Mutating a minibinder against a Loktanella AsnC family regulator

The target is an AsnC family transcriptional regulator from Loktanella.

Target sequence: MLDSQDRAILRRMQADPALTAGELAELTGLSAAQVARRLDRMQRDGMIRGQSAVIDWAALGYPLRVSLRVTLDKTVPGAFDAFVVAARDVAEVLEIQTFLGRVDVRLSLVARDLAHYQAVYRDRILALPHIADIEALMDVASVKSETGLPL

Starting binder sequence: GAEEDYRFLQSQLEEIPEEIRRETDPDERKLLVLLYRHVLQMFVELGKRAGIPGAEALSEEFVEIYRELARQ

Predicted starting complex, target first:
């Protein structure tokens, strides 16, 4: 369980990942050694799982984002596993989520333009096994995209 | 821009139906019908959002084609 000091460190890190242990110490009222020890523990315990860059995909030529809601043929044993294994190999698919419910899988895709997206959809997505139906939702705007917990 | 994307989608809606009619494998045909439906959804939405004159009437023509293709 995280204590209040651990939460204070994480709150600051989520807002500004570039903060040093010394800067975190100043902001939290802890010593740099205390911050370092707590960070070490949280990393070993898996509370801090890593870090990644947040990149403007549109600026790099991938402005099109699509969410695909896939329904699988559940009469086929192993349909989920077969679909997910194959879907992982589609480079333009950045996220795969599975559900218990009416919709079985959600794929999040990026593309350079409509022609690129249609080629991926036609040649890669429709080639995936055991598809019963797909509903596509084209992203219009990202209204809120929070990467941190409300600590 | 929007006009270019709209014409691209329109060209696909004009080409895919013949591909569906030629397809003899029922499973492949079903996938092509799903493709047509998807392109049609994008076409209708883009026509509305971009305010393209005559888009509603043209969309209705392609919707009727979809209904015919989906019945087989």
């Amino acid at each position: 369980m995280l204590d209040s000091q651990d939460r204070a460190i994480l709150r600051r890190m989520q807002a500004d990942p570039a903060l040093t242990a010394g800067e975190l110490a100043e902001l939290t009222g802890l010593s740099a050694a205390q911050v370092a020890r707590r960070l070490d523990r949280m990393q070993r315990d898996g509370m801090i799982r890593g870090q990644s860059a947040v990149i403007d995909w549109a600026a790099l030529g991938y402005p099109l984002r699509v969410s695909l809601r896939v329904t699988l043929d559940k009469t086929v044993p192993g349909a989920f596993d077969a679909f997910v294994v194959a879907a992982r190999d589609v480079a333009e698919v950045l996220e795969i989520q599975t559900f218990l419910g009416r919709v079985d899988v959600r794929l999040s895709l990026v593309a350079r333009d409509l022609a690129h997206y249609q080629a991926v959809y036609r040649d890669r997505i429709l080639a995936l096994p055991h598809i019963a139906d797909i509903e596509a939702l084209m992203d219009v705007a990202s209204v809120k995209s929070e990467t941190g917990l409300p600590l | 821009g929007a006009e270019e994307d709209y014409r691209f989608l329109q060209s696909q809606l004009e080409e895919i139906p013949e591909e569906i009619r030629r397809e003899t494998d029922p499973d492949e045909r079903k996938l092509l019908v799903l493709l047509y439906r998807h392109v049609l959804q994008m076409f209708v939405e883009l026509g509305k959002r971009a305010g393209i004159p005559g888009a509603e009437a043209l969309s209705e023509e392609f919707v009727e084609i979809y209904r015919e293709l989906a019945r087989q």

Every structure and every effect on binding described here is a computed prediction, not a measurement.

Problem: Binder M42, in helix 2, packs against target Y117 and M138. How does M42L compare with the starting parent sequence?

Solution: It ranks about the same, so the parent stays. L42 keeps the contact with target M138 but not Y117, while binder L35 gains target L126. Another hydrophobic side chain seems acceptable here.

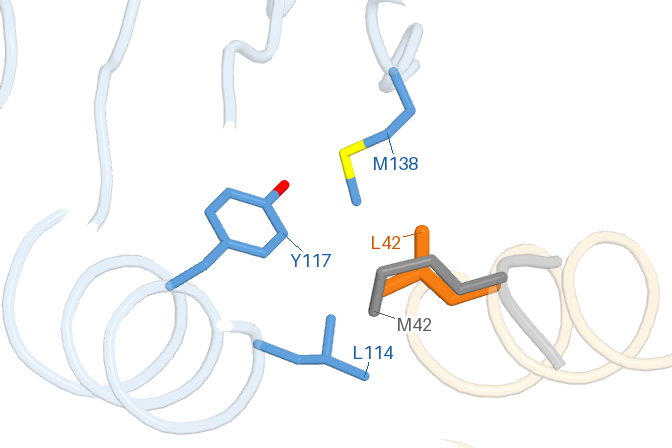
M42L is shown with the old side chain in gray, the new in orange, and target L114, Y117 and M138 in blue. These views use one predicted model apiece and draw its polar contacts as dashes; the text follows the consensus of the predictions, so the two can differ.

Problem: Binder F8 lies against target L114, A115 and Q118. Binder E19 forms a salt bridge with target R122, which binder L32 grazes, and binder R37 pairs with target D133 and hydrogen-bonds to the I134 backbone. What do F8L, E19K, L32P and R37H do together?

Solution: The mutant ranks worse and is dropped. It has no reliable bound model. Disrupted salt bridges or a proline within helix 2 could each be responsible.

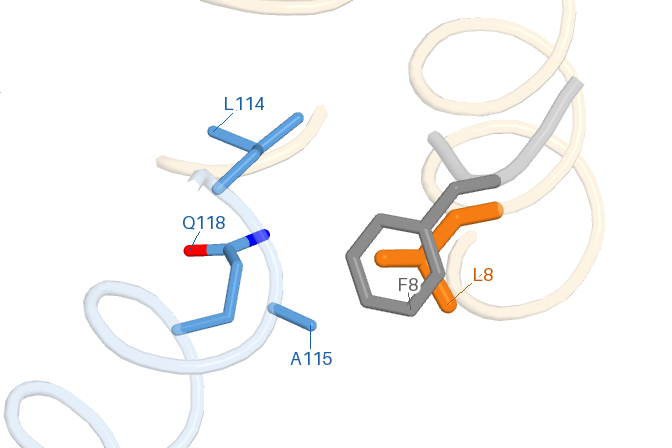
F8L is shown beside target L114, A115 and Q118.

Problem: Binder H38, in helix 2, hydrogen-bonds to target Y117 and nestles among Y117, Y121 and A136. What follows from H38K?

Solution: It ranks far worse, and the parent stands. Its placement is uncertain, but a flexible, charged lysine probably substitutes poorly for a compact ring among tyrosines.

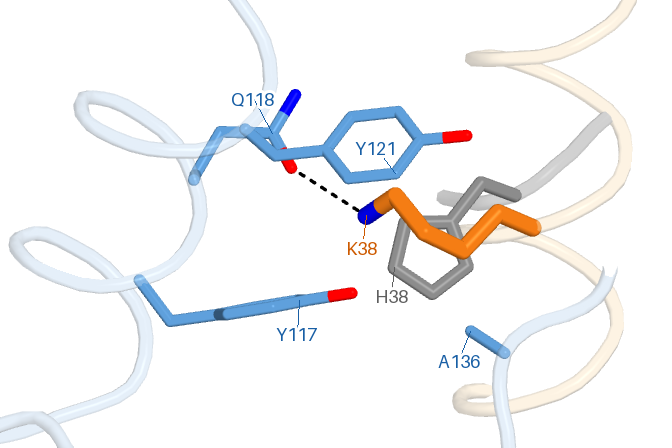
H38K is shown with target Y117, Q118, Y121 and A136.

Problem: Binder L9 touches target L114, binder Q12 hydrogen-bonds to target Q118, binder R37 pairs with target D133, and binder R49 rests on target V140. How do L9A, Q12T, R37E and R49K fare?

Solution: Together they rank far worse and are discarded, with no dependable pose. Placing a negative charge near target D133 is a plausible cause, though the shorter helix 1 side chains may contribute.

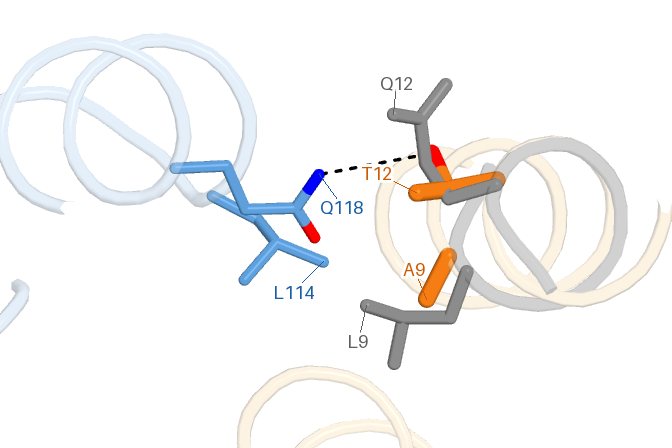
Q12T and L9A are shown with target L114 and Q118.

Problem: Binder L35 packs against target Y121 and R122, while binder E19, R37 and H38 engage target R122, D133 and Y117, respectively. What happens with E19D, L35T, R37F and H38T?

Solution: The ranking is far worse, so the parent remains. The mutant cannot be placed reliably. Charge pairing and packing probably both suffer, and no single mutation can be blamed.

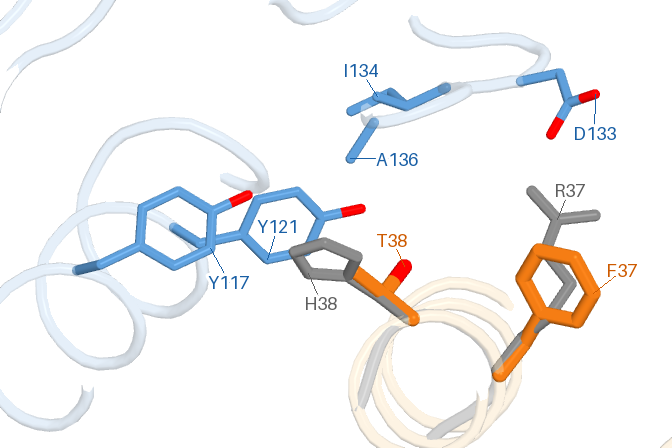
H38T and R37F are laid onto the earlier design's pose, with target Y117, Y121, D133, I134 and A136.

Problem: In helix 2, binder L31 contacts target L126, and binder L35 contacts target Y121 and R122. Where does a mutant with L31Q and L35F rank?

Solution: It ranks worse and is not kept. No trustworthy pose emerges. Glutamine may be too polar for this patch, or phenylalanine too bulky.

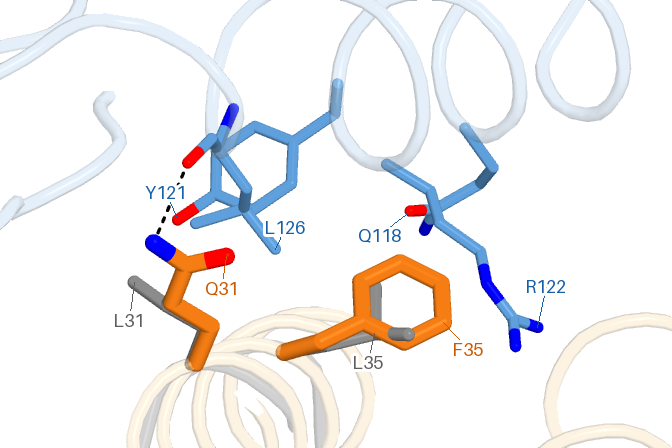
L35F and L31Q are shown with target Q118, Y121, R122 and L126.

Problem: Binder D5 touches target L114, and binder P17 has no lasting contact. Binder L34 skims target Y121, I131 and D133, and binder M42 meets target Y117 and M138. What comes of D5N, P17A, L34I and M42N?

Solution: This set ranks far worse and is rejected. Its bound arrangement is unresolved. A short polar residue at hydrophobic position 42 is one suspect, but an effect of P17A on the binder's shape cannot be excluded.

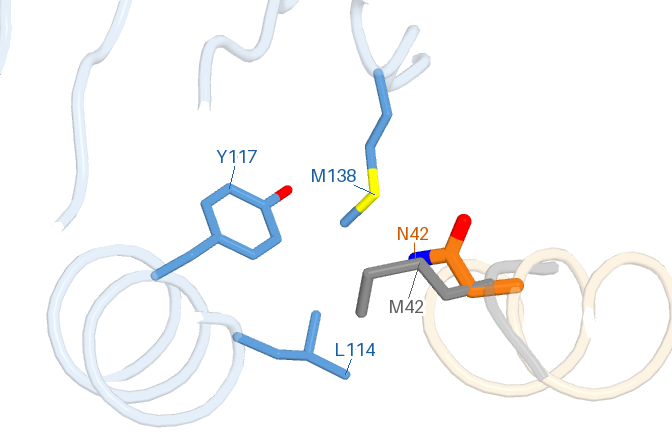
M42N is shown with target L114, Y117 and M138.

Problem: Binder E19, in helix 1, makes the salt bridge to target R122. What does E19R do alone?

Solution: The mutant ranks worse, leaving the parent in place. Its contacts cannot be read confidently, but reversing the charge likely turns attraction into repulsion, as E19K may also have done.

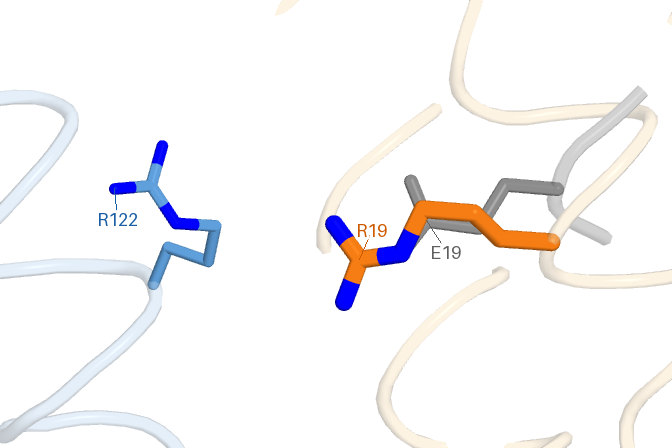
E19R is shown with target R122.

Problem: Binder V39, in helix 2, only brushes target Q118. How does V39T compare?

Solution: It ranks better and becomes the parent sequence. T39 hydrogen-bonds to target Q118, and binder L35 gains target L126, although binder Q12 loses its hold on target Q118 and binder M42 loses target M138. Threonine probably helps by offering a hydroxyl to the amide while keeping valine's size.

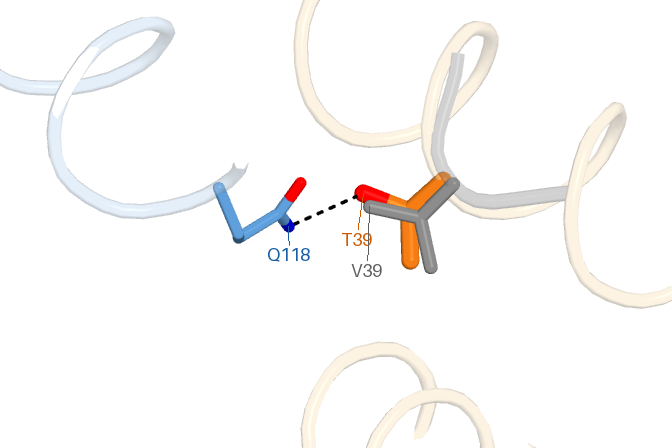
V39T is shown with target Q118.

Problem: Binder H38 still hydrogen-bonds to target Y117 and packs against Y117 and Y121. What is the effect of H38F?

Solution: The mutation ranks worse and is left behind. F38 touches target Y117 and A136 but loses the hydrogen bond and Y121, while binder Q12 and M42 regain packing on target Q118 and M138. Taken with H38K, this suggests that the site favors a ring that can also hydrogen-bond.

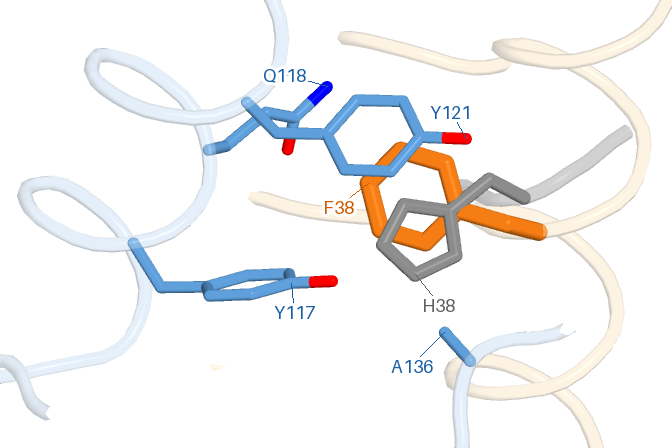
H38F is shown with target Y117, Q118, Y121 and A136.

Problem: Binder R49, in helix 2, now only grazes target V140. Where does R49K land?

Solution: It ranks about level with the parent, which is retained. K49 has no persistent target contact, so this position probably contributes little.

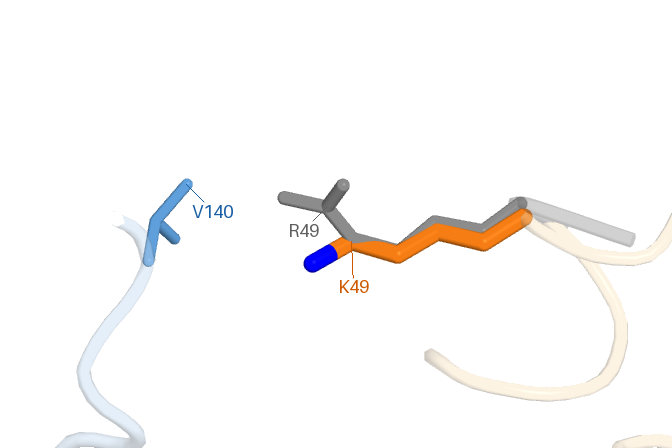
R49K is shown with target V140.

Problem: Binder K30, in helix 2, lightly touches target I131 and A132, where a loop meets a strand. What does K30R do?

Solution: This mutant ranks better and takes over as the parent sequence. R30 hydrogen-bonds to the backbone of both target residues. Arginine's longer reach and broad guanidinium group likely suit these backbone carbonyls.

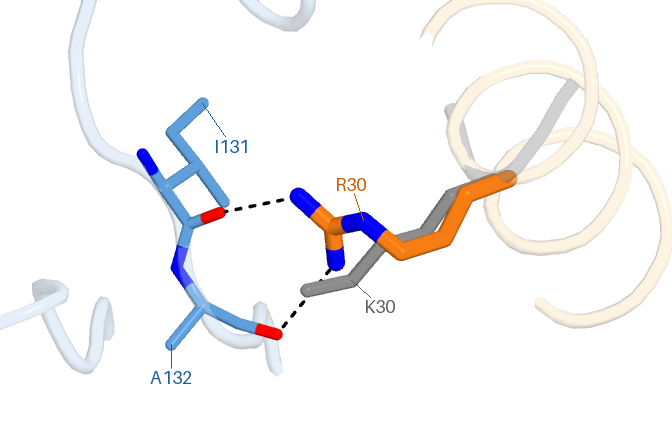
K30R is shown with target I131 and A132.

Problem: Binder D5 contacts target L114, and binder L34 skims target Y121, L126 and D133. Binder M42 now packs against target L114, Y117 and M138, while binder L46 has no steady partner. How do D5N, L34I, M42L and L46Q fare?

Solution: The combination ranks better, and all four are carried forward. N5 and L42 keep the same partners, I34 also grazes target A132, and Q46 packs against target L114 as binder F8 leaves it. The Q46 contact may help, but its effect is not isolated. Since D5N and L34I are tolerated here, M42N or P17A more likely explains their earlier poor showing.

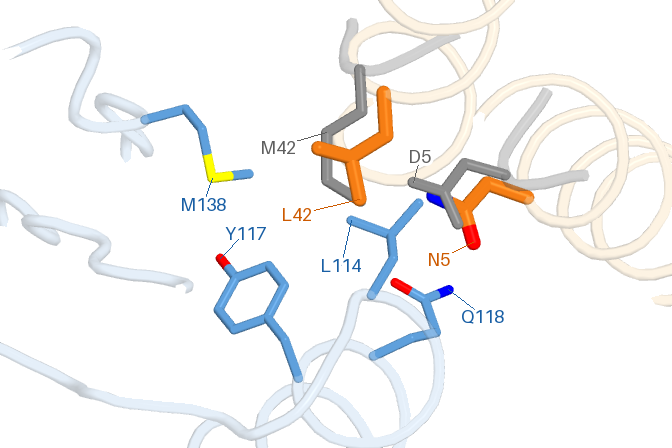
M42L and D5N are shown with target L114, Y117, Q118 and M138.

Problem: Binder Q12, in helix 1, now just brushes target Q118 and R122, and binder D27, in helix 2, makes no regular contact. What results from Q12E and D27E?

Solution: The pair ranks better, giving a new parent sequence. E12 hydrogen-bonds to target Q118, and E27 just reaches target I131. A carboxylate may suit the amide and the positive target R122 nearby, though either mutation could account for the gain.

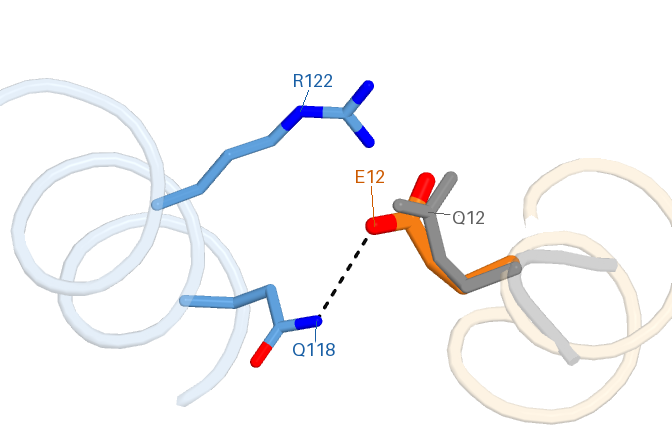
Q12E is shown with target Q118 and R122.

Problem: Binder I34, in helix 2, makes light contact with target Y121, L126, A132 and D133. How does I34T rank?

Solution: It ranks far worse and is discarded. T34 lightly touches target Y121, L126 and I134, a shift too small to explain the drop. Since leucine and isoleucine both serve here, hydrophobic character may be what matters.

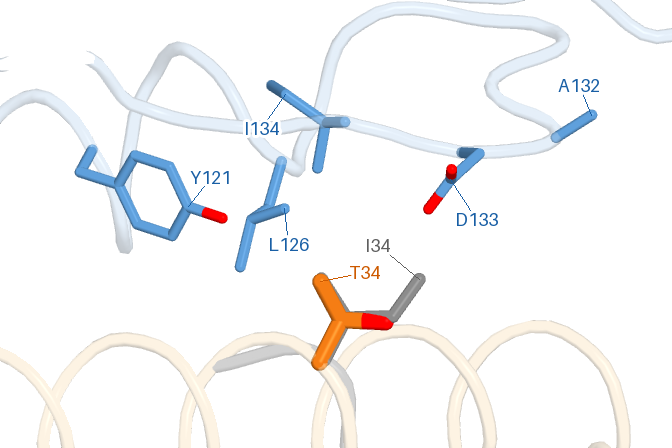
I34T is shown with target Y121, L126, A132, D133 and I134.

Problem: Binder L69, in helix 3, has no sustained contact with the target. What happens with L69F?

Solution: The ranking is essentially unchanged, and the parent is kept. F69 also makes no steady contact, presumably because it lies away from the interface.

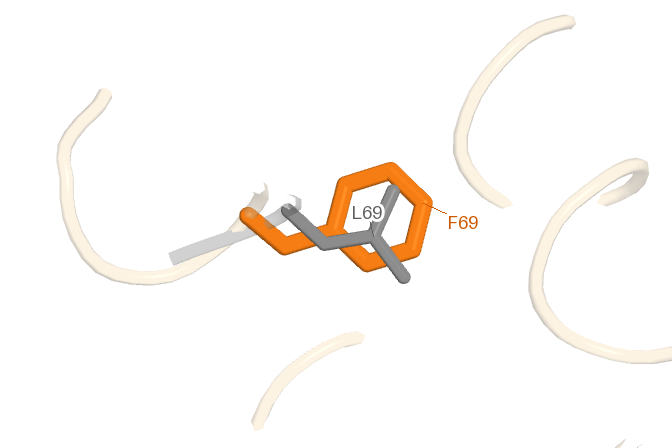
L69F is shown with no target residue close enough to draw.

Problem: Binder E27 grazes target I131, and binder R30 bonds to the target backbone at I131 and A132. Binder I34 skims target Y121, L126, A132 and D133, and binder L35 packs against target Y121, R122 and L126. What do E27R, R30K, I34L and L35V do?

Solution: The mutant ranks far worse and is dropped. R27 brushes target L128, H130 and I131, and K30 bonds only to target A132. L34 skims target Y121, D133 and I134, V35 keeps its partners, and binder Q46 loses target L114. Reduced backbone bonding fits the earlier K30R result, but the other mutations may share the blame.

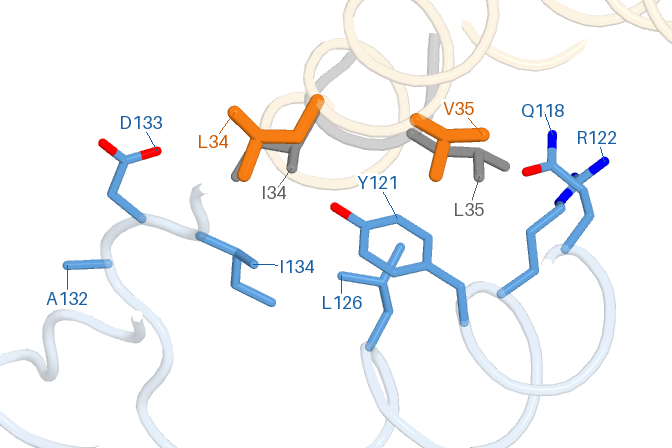
L35V and I34L are shown with target Q118, Y121, R122, L126, A132, D133 and I134.

Problem: Binder F8 rests on target A115 and Q118, and binder L35 on target Y121, R122 and L126. How does F8L with L35V compare?

Solution: It ranks far worse, so the parent stands. L8 retains only target A115, and V35 loses target Y121. The smaller side chains probably leave gaps against the target's helical surface, though their separate costs are unknown.

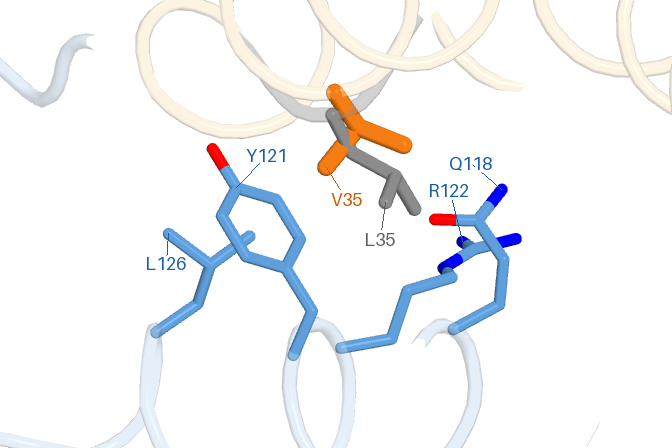
L35V is shown with target Q118, Y121, R122 and L126.

The best design overall carries D5N, Q12E, D27E, K30R, L34I, V39T, M42L and L46Q. It ranks far better than the start, and its interface is predicted with confidence.

Final binder sequence: GAEENYRFLQSELEEIPEEIRRETDPEERRLLVILYRHTLQLFVEQGKRAGIPGAEALSEEFVEIYRELARQ

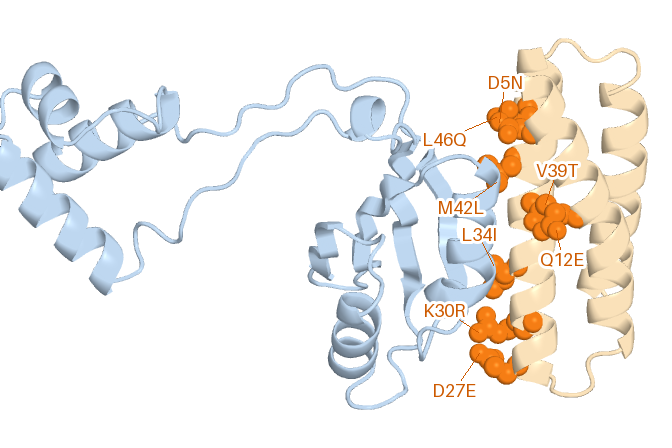
The final complex shows the target in pale blue and the binder in pale orange, with side chains that differ from the start as orange spheres.

Against this target, the predictions favor a binder whose helix 2 combines hydrophobic packing with well-placed polar groups. Binder L35 covers target Y121, R122 and L126, with an aliphatic residue beside it at 34, and leucine or methionine at 42 meets target Y117 and M138. Binder H38 supplies a hydrogen-bonding ring by the target tyrosines. Arginines at binder 30 and 37 reach the target backbone at I131, A132 and I134, the latter arginine also pairing with target D133. Binder T39, along with H38 and E12, hydrogen-bonds to target Q118.

On helix 1, the predictions favor acidic E19 opposite target R122 and retain bulky F8 against target A115 and Q118, while binder N5 and L9 join helix 2's Q46 around target L114. They disfavor a positive charge at binder 19, threonine at 34, and lysine or phenylalanine at 38. On the weaker evidence of combined mutations, they also argue against replacing binder R37, shrinking F8 or L35, or making position 42 polar.